Researcher: The target is a DUF6968 domain-containing protein from an unclassified Mesorhizobium. Its sequence is: MAETFIERHFELGSTDEVTARFFRPVKRELDFCCDYEIAWPDKTRRFHAYGIDEVQALTLALRMAHANLLSSPEAKRGEIRWLGSSDLGLPVDSLPNPPSV

The starting binder is a nanobody: EVQLVESGGGLVQAGGSLRLFCAASGFTISSYSIAWLRQAPGKRREWVALIHVLGEIGYADSVKDRFTISRDNAKNTVSLQMNSLKPEDTAIYFCARRESDHKILWGQGTQVTVSS

Predicted starting complex, target first:
Amino acid sequence: MAETFIERHFELGSTDEVTARFFRPVKRELDFCCDYEIAWPDKTRRFHAYGIDEVQALTLALRMAHANLLSSPEAKRGEIRWLGSSDLGLPVDSLPNPPSV
Amino acid sequence: EVQLVESGGGLVQAGGSLRLFCAASGFTISSYSIAWLRQAPGKRREWVALIHVLGEIGYADSVKDRFTISRDNAKNTVSLQMNSLKPEDTAIYFCARRESDHKILWGQGTQVTVSS
């Protein structure tokens, strides 16, 4: 079972929580894979980011999780907060945009 | 059918150059990371180079500064320019992409032989 490497907890409405969990990047045959999960109160969704090294794989996982959260109906209703803010504190960059909703 | 097909292999003298091509059919090559790997007789398959879908490029230390990977979206190909070839570069060269989390799509390979 893969070990959670890092995670962040987000406030969801007044009483719930959504969590992004990132697993340690691992070398695969072609590239590096950083798995991550977004754990909603009723369902956990698992995702895979692939990068040229451990750092890129992790960076892409963080950016993809950011996009996943922002594209959710909960985020569009302003229900997801980090430290009370709608700024979720996840990385953005100057590279080509990831897929978005 | 989704396929990768390598071409451009052959026999070349040490110090020479070859250009390999990886042609994609059934999918758009620019939507995927594409890797080159090679396998010499009696050795394990060795990672050579990768062009990431976002454009980042990596090389194995053994080929750095001698090999150049590039993508031609109009031709739906990735190529590997190999300069300053050495006998140690003799191998079957494969291109590959990830098909799913646990599955890799491989080409059939193209032989590169570098004579002294």

Where does it sit?

Modeller: Across a target loop from Arg28 to Asp31, a stretch from His48 to Ile52, and a helix bearing Gln56 and Leu60. The complexes are models, and every binding outcome is predicted from them rather than measured. Numbering is sequential along each chain, not by an antibody scheme.

Researcher: Take Arg97→Asn/Asp101→Val, in the binder's CDR3. Arg97 grazes target Leu30, while Asp101 salt-bridges to target Arg28, rests against target His48 and hydrogen-bonds to target Tyr50. Would you call the result a stronger or weaker binder?

Modeller: Much weaker, by prediction, with no reliable placement on the target. Losing the polar contacts of Asp101 may contribute, but the two mutations cannot be separated.

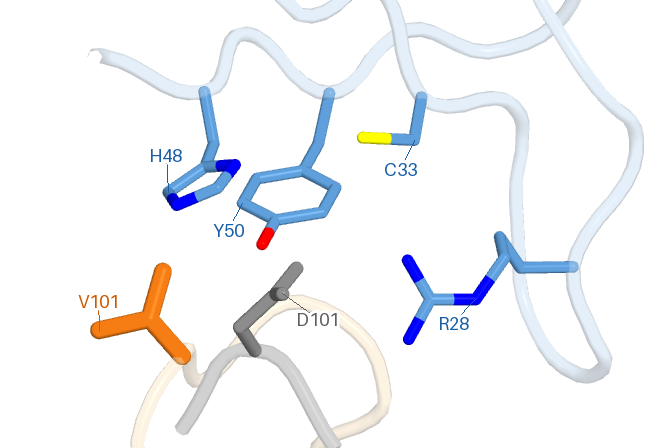
Asp101→Val laid onto the earlier pose, with the old side chain gray, the new one orange and target Arg28, His48 and Tyr50 blue. The close-ups each come from a single predicted structure, whose polar contacts are dashed; the description keeps to bonds found in a majority of the models.

Researcher: In the binder, Ala35 of CDR1 lies against target Leu30, and Arg98 of CDR3 pairs with target Asp31 and leans on target Tyr50. How does Ala35→Trp/Arg98→Gln alter recognition?

Modeller: Predicted recognition worsens sharply, and no convincing complex forms. Tryptophan probably crowds the target leucine, while neutral glutamine cannot make the salt bridge.

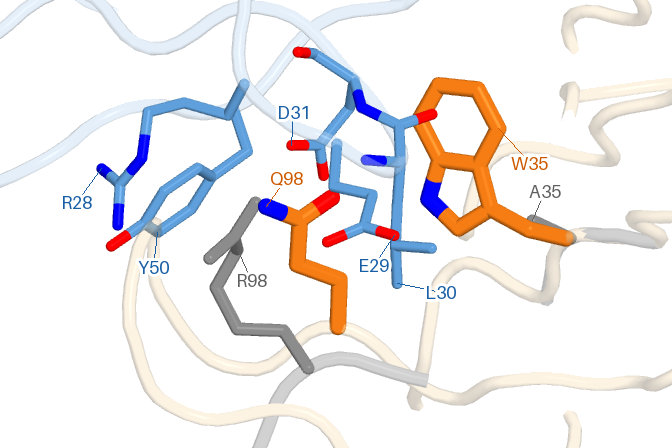
Ala35→Trp/Arg98→Gln on the earlier pose, near target Leu30, Asp31 and Tyr50.

Researcher: Binder Ala96, in CDR3, also touches target Leu30. With Ala96→Trp/Asp101→Gln, which again replaces the partner of target Arg28, is binding tightened or loosened?

Modeller: Greatly loosened, by the look of the model, which leaves the binder's position uncertain. There may be no room for an indole ring beside that leucine.

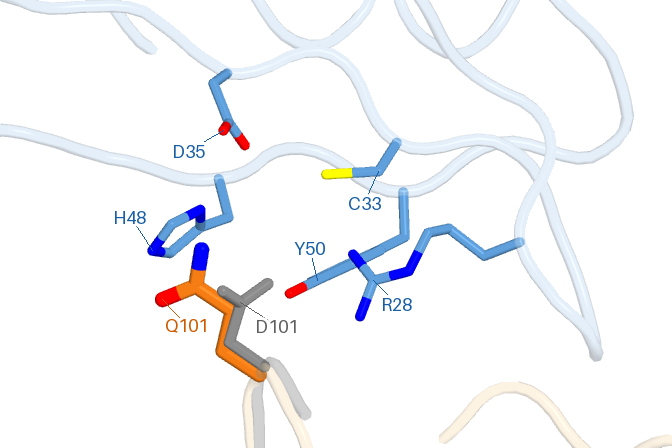
Asp101→Gln on the earlier pose, near target Arg28, His48 and Tyr50.

Researcher: Binder His102 only brushes target Arg28, the residue Asp101 pairs with. If Asp101→Met/His102→Asp were the only difference from the running best, would binding remain the same?

Modeller: Yes, it is predicted to stay about the same, so the starting design remains the running best. Met101 keeps a backbone hydrogen bond to target Arg28 and contact with target His48, while Asp102 finds no lasting partner. The salt bridge therefore looks dispensable, which shifts suspicion toward the mutations that accompanied Val101 and Gln101.

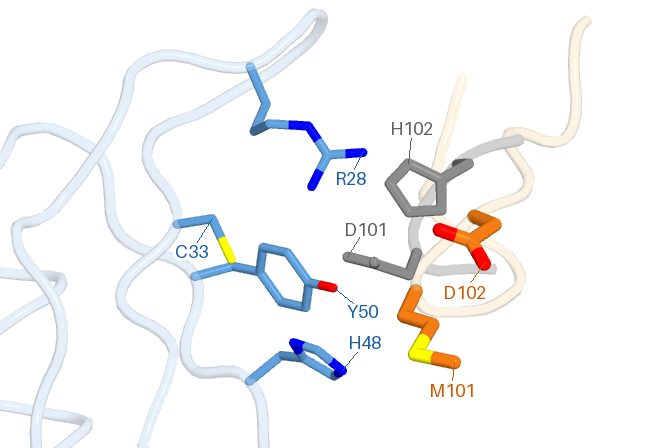
Asp101→Met/His102→Asp beside target Arg28, His48 and Tyr50.

Researcher: Binder Glu56, in CDR2, rests on target Ile52, and Ala96 on target Leu30. Would Glu56→Trp/Ala96→Trp make a stronger or weaker binder?

Modeller: A far weaker one is expected, with no dependable pose. Both designs with Trp96 fare badly, consistent with crowding, though Trp56 could add its own cost.

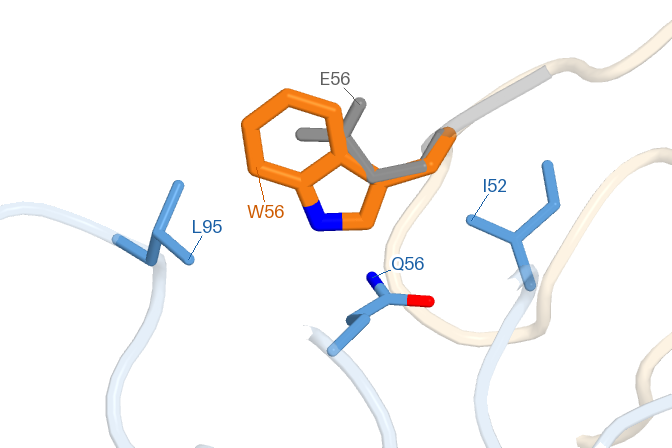
Glu56→Trp on the earlier pose, near target Ile52 and Gln56.

Researcher: Glu56→Asn/Ser100→Pro changes that same neighbour of target Ile52, plus a CDR3 serine with no stable target contact. How does it alter recognition?

Modeller: Predicted recognition improves, and this becomes the running best. Asn56 stays against target Ile52 and adds a hydrogen bond to target Gln56, an interaction well suited to its short amide. Pro100 just skims target Tyr50, but its neighbours rearrange. Asp101 loses its salt bridge and backbone bond to target Arg28, while His102 settles against target Arg28 and His48 and gains a backbone hydrogen bond to target Tyr50. Proline restricts the backbone and may favor this loop shape, although neither mutation can take sole credit.

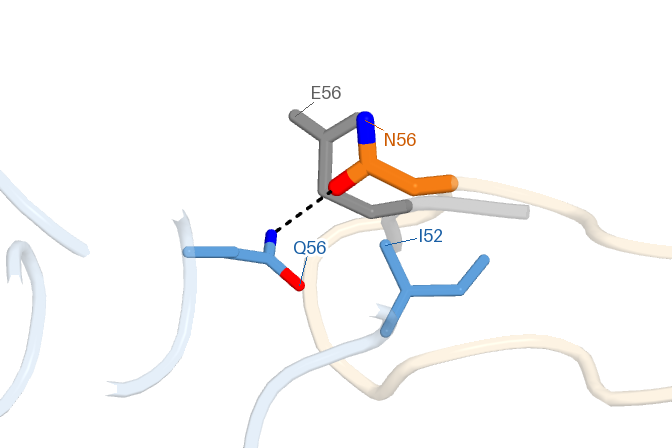
Glu56→Asn beside target Ile52 and Gln56.

Researcher: Binder Ala35 meets target Leu30, and Gly58 in CDR2 lightly touches target Ile52. With Ala35→Ile/Gly58→Gln, is binding tightened or loosened?

Modeller: Loosened considerably in the prediction, which gives no clear binding arrangement. Both mutations enlarge very small residues, plausibly keeping the two surfaces apart.

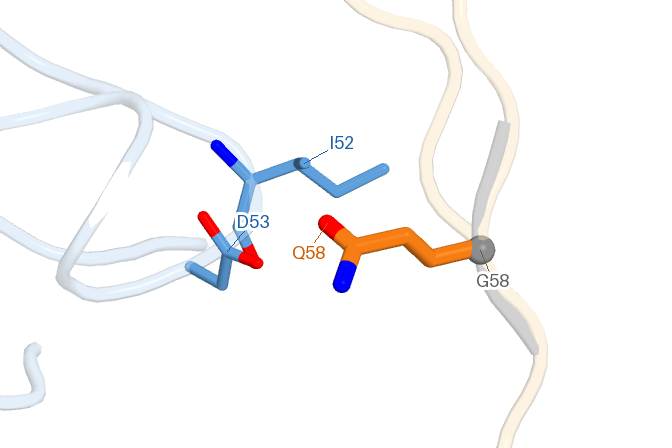
Gly58→Gln on the earlier pose, near target Ile52 and Asp53.

Researcher: Binder His52, in CDR2, hydrogen-bonds to the backbone of target Tyr50 and lies against target Gly51 and Gln56. Arg98 still pairs with target Asp31. Would binding remain the same with His52→Tyr/Arg98→Leu?

Modeller: No, computed binding drops steeply, and the pose becomes unreliable. Tyrosine is probably too long to reproduce the histidine's hydrogen bond, and leucine offers the target aspartate no charge.

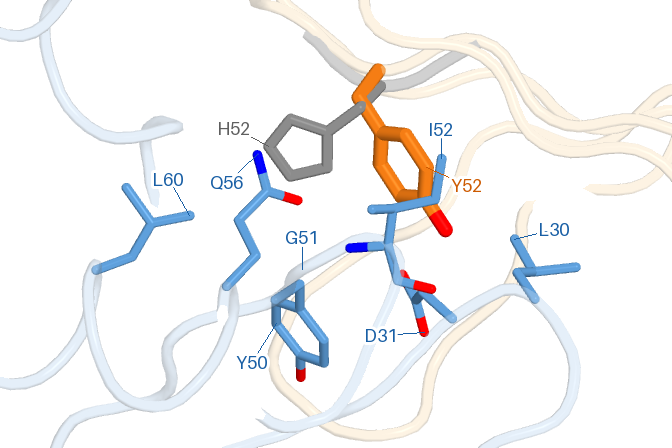
His52→Tyr on the earlier pose, near target Tyr50, Gly51 and Gln56.

Researcher: Ala96→Val/Arg98→Asn changes the binder's contacts with target Leu30, Asp31 and Tyr50. Would you call the result stronger or weaker?

Modeller: Much weaker, as modelled, with no trustworthy complex. Glutamine, leucine and asparagine at 98 all remove the positive charge, a plausible common cause. Even valine's modest branching may also be too much at 96.

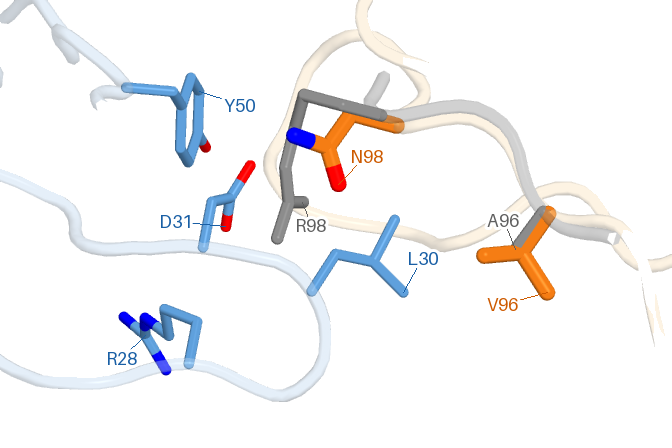
Ala96→Val/Arg98→Asn on the earlier pose, near target Leu30, Asp31 and Tyr50.

Researcher: Binder His102 now hydrogen-bonds to target Arg28 and Tyr50 and touches target His48, while Ala96 remains beside target Leu30. How does Ala96→Tyr/His102→Trp alter recognition?

Modeller: It is predicted to worsen greatly, leaving no settled pose. Tyrosine again adds bulk beside the target leucine, and tryptophan may not match the histidine's hydrogen-bonding geometry.

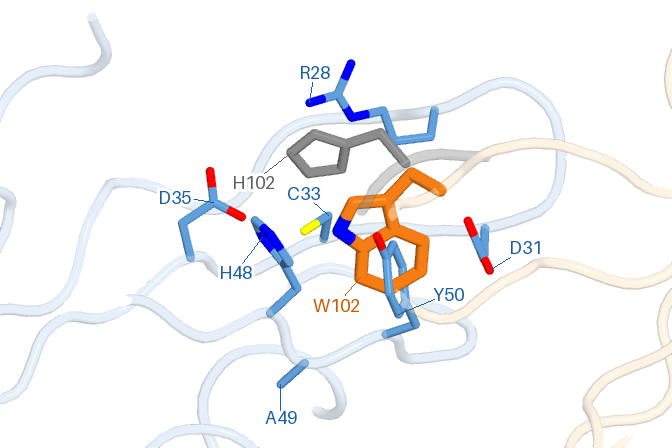
His102→Trp on the earlier pose, near target Arg28, His48 and Tyr50.

Researcher: Binder Ile104, in CDR3, covers target Glu29 and Leu30. With His102→Lys/Ile104→Gln, replacing it along with that histidine, is binding tightened or loosened?

Modeller: Loosened a great deal, judging by the model, which cannot place the binder firmly. Flexible lysine may be a poor substitute for a compact ring, and polar glutamine a poor cover for leucine.

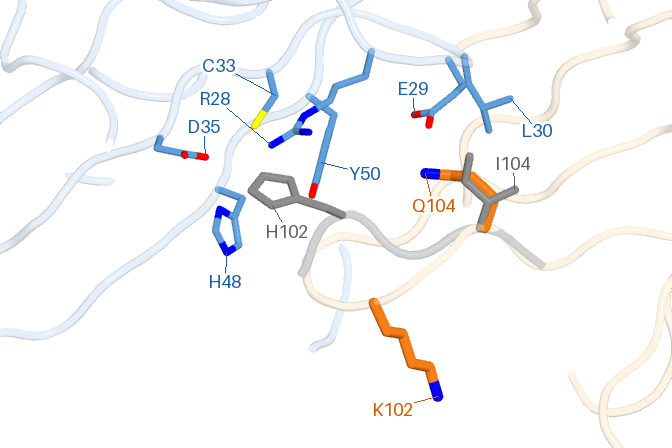
His102→Lys/Ile104→Gln on the earlier pose, near target Arg28, Glu29, Leu30 and Tyr50.

Researcher: Binder Asp101 now only grazes target His48 and Tyr50, whereas Ala35 sits against target Leu30. If Ala35→Phe/Asp101→Asn were the only difference from the running best, would binding remain the same?

Modeller: No, it is expected to fall sharply, with no credible pose. Tryptophan, isoleucine and phenylalanine at 35 all appear in much poorer designs, suggesting that the target leucine needs the space alanine leaves.

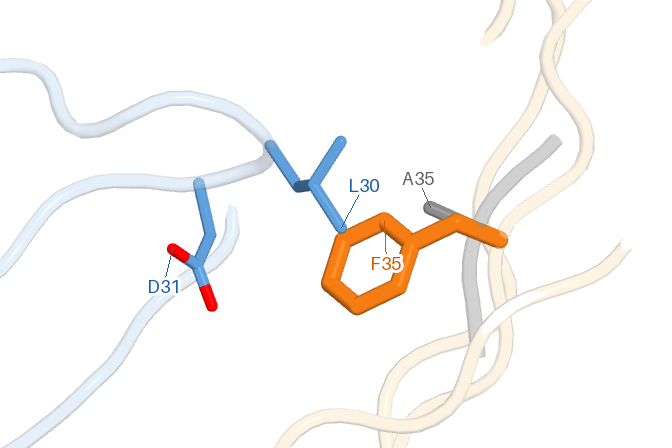
Ala35→Phe beside target Leu30 and Asp31.

Researcher: Binder Leu54, in CDR2, meets Leu60 on the target helix, and His102 bonds to target Arg28 and Tyr50. Would Leu54→Thr/His102→Tyr give a stronger or weaker binder?

Modeller: Far weaker, by prediction, and its placement is unresolved. Threonine offers less hydrophobic surface, and tyrosine may disrupt the histidine's bonds. Aspartate is tolerated at 102 in the earlier Met101 design, but there it replaces a histidine that hardly engages the target.

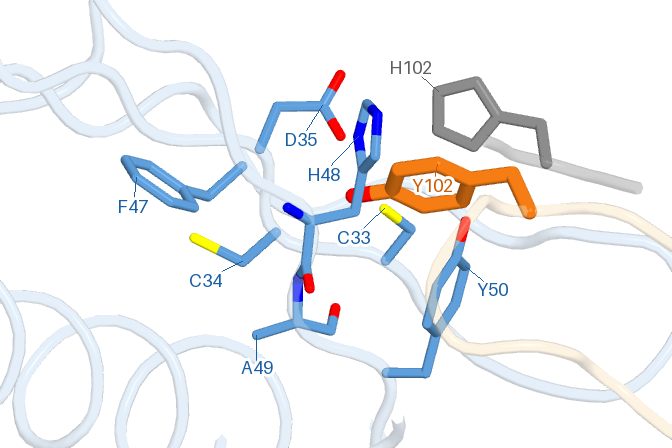
His102→Tyr on the earlier pose, near target Asp35, His48 and Tyr50.

Researcher: Leu54→His/Pro100→Ile replaces the partner of target Leu60 and the proline skimming target Tyr50. How does it alter recognition?

Modeller: Modelled recognition worsens markedly, with no well-defined complex. Histidine, like threonine, may be too polar for the target leucine, and removing proline could relax a useful CDR3 shape.

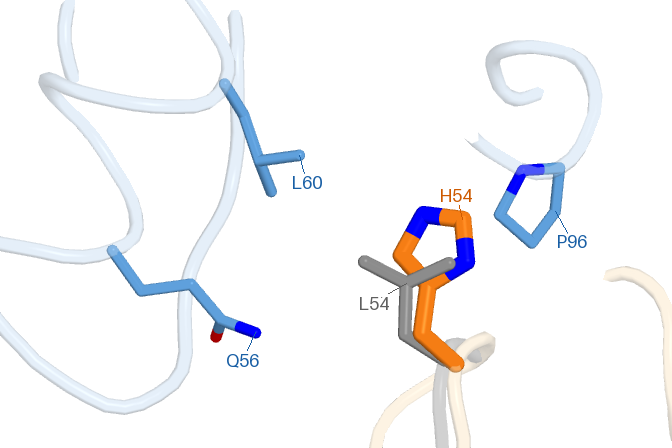
Leu54→His on the earlier pose, near target Gln56, Leu60 and Pro96.

Researcher: In the binder's CDR3, Glu99 just reaches target Tyr50, and Lys103 has no persistent target contact. With Glu99→Asp/Lys103→Glu, is binding tightened or loosened?

Modeller: Tightened, by the look of the prediction, and both mutations join the running best. Asp99 still only brushes target Tyr50, and Glu103 has no regular partner on the target, so the contacts do not explain the gain. An effect on loop shape or overall charge is possible.

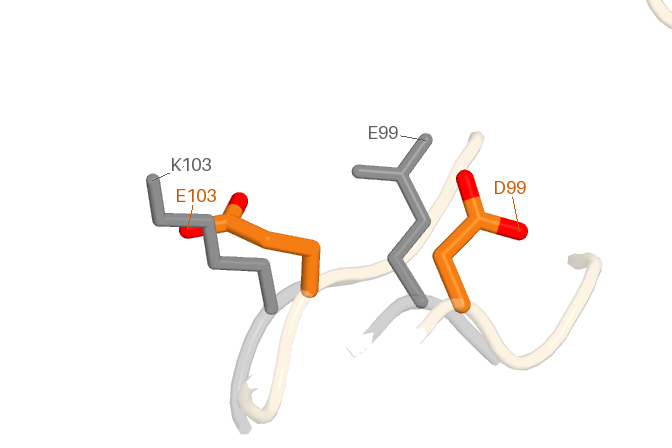
Glu99→Asp/Lys103→Glu, with no target residue close enough to be drawn.

Researcher: Asp99→Tyr/Ile104→Leu changes that light contact with target Tyr50 and the side chain over target Glu29 and Leu30. Would binding remain the same?

Modeller: No, a large decrease is predicted, without a reliable pose. Leucine is still hydrophobic, so exact shape may matter at 104, or the bulky tyrosine may disturb the loop.

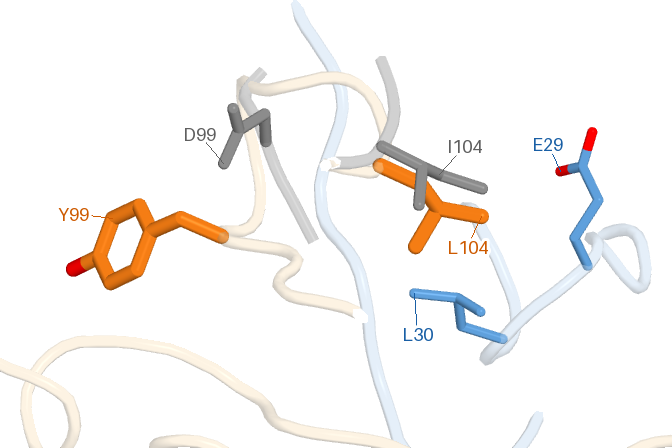
Asp99→Tyr/Ile104→Leu on the earlier pose, near target Glu29 and Leu30.

Researcher: Binder Gly58 makes slight contact with target Ile52, as Asp101 does with target His48 and Tyr50. Would you call Gly58→Met/Asp101→Thr stronger or weaker?

Modeller: Much weaker in the model, with no convincing placement. Methionine, like glutamine, may not fit where glycine sits, although a cost from the branched threonine cannot be excluded.

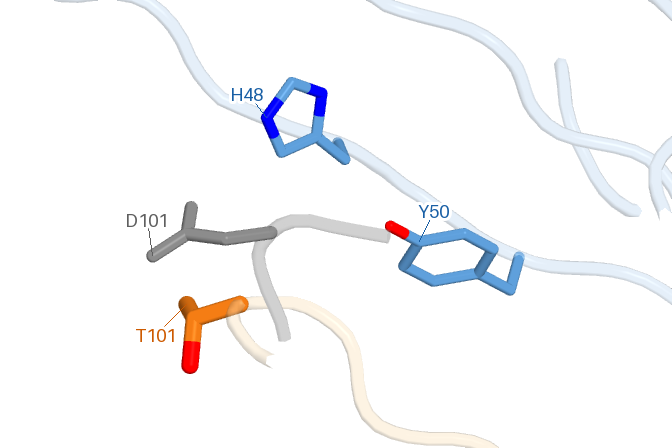
Asp101→Thr on the earlier pose, near target His48 and Tyr50.

Researcher: Which design is best overall?

Modeller: The one carrying Glu56→Asn/Glu99→Asp/Ser100→Pro/Lys103→Glu. It is predicted to bind far better than the start, with moderate confidence in its interface. Its sequence is: EVQLVESGGGLVQAGGSLRLFCAASGFTISSYSIAWLRQAPGKRREWVALIHVLGNIGYADSVKDRFTISRDNAKNTVSLQMNSLKPEDTAIYFCARRDPDHEILWGQGTQVTVSS

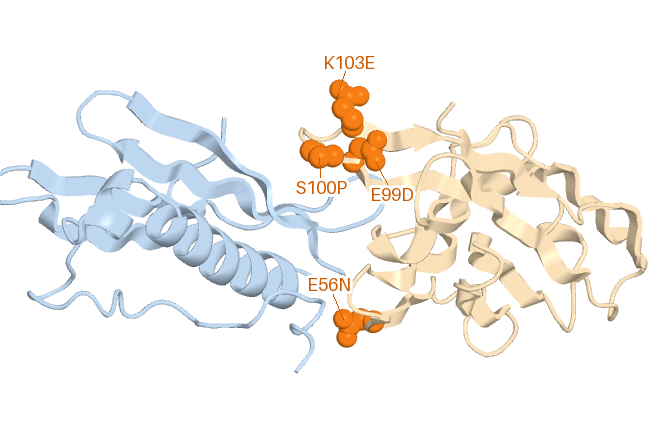
The whole final complex, with the target pale blue, the binder pale orange and side chains that differ from the start as orange spheres.

Researcher: What does this target want from a binder?

Modeller: The predictions favor a hydrophobic pocket around target Leu30, lined by binder Ala35, Leu37, Trp47, Ala96 and Ile104, with Trp47 also hydrogen-bonding to that leucine's backbone. Beside it, they favor a positive Arg98 bridging to target Glu29 and Asp31, and a compact, polar His102 bonding to target Arg28 and Tyr50. That arrangement comes with a CDR3 containing Asp99, Pro100 and Glu103, which hardly touch the target themselves.

In CDR2, they favor hydrophobic Leu50 against target Ile52 and Leu54 against target Leu60 and Pro96, with hydrogen bonds from His52 to the backbone of target Tyr50 and from Asn56 to target Gln56.

They disfavor enlarging binder positions 35, 58 or 96, removing the charge at 98, making 54 polar, or replacing His52, Ile104 or an engaged His102. Because every mutation comes paired with another, each of these preferences remains an inference.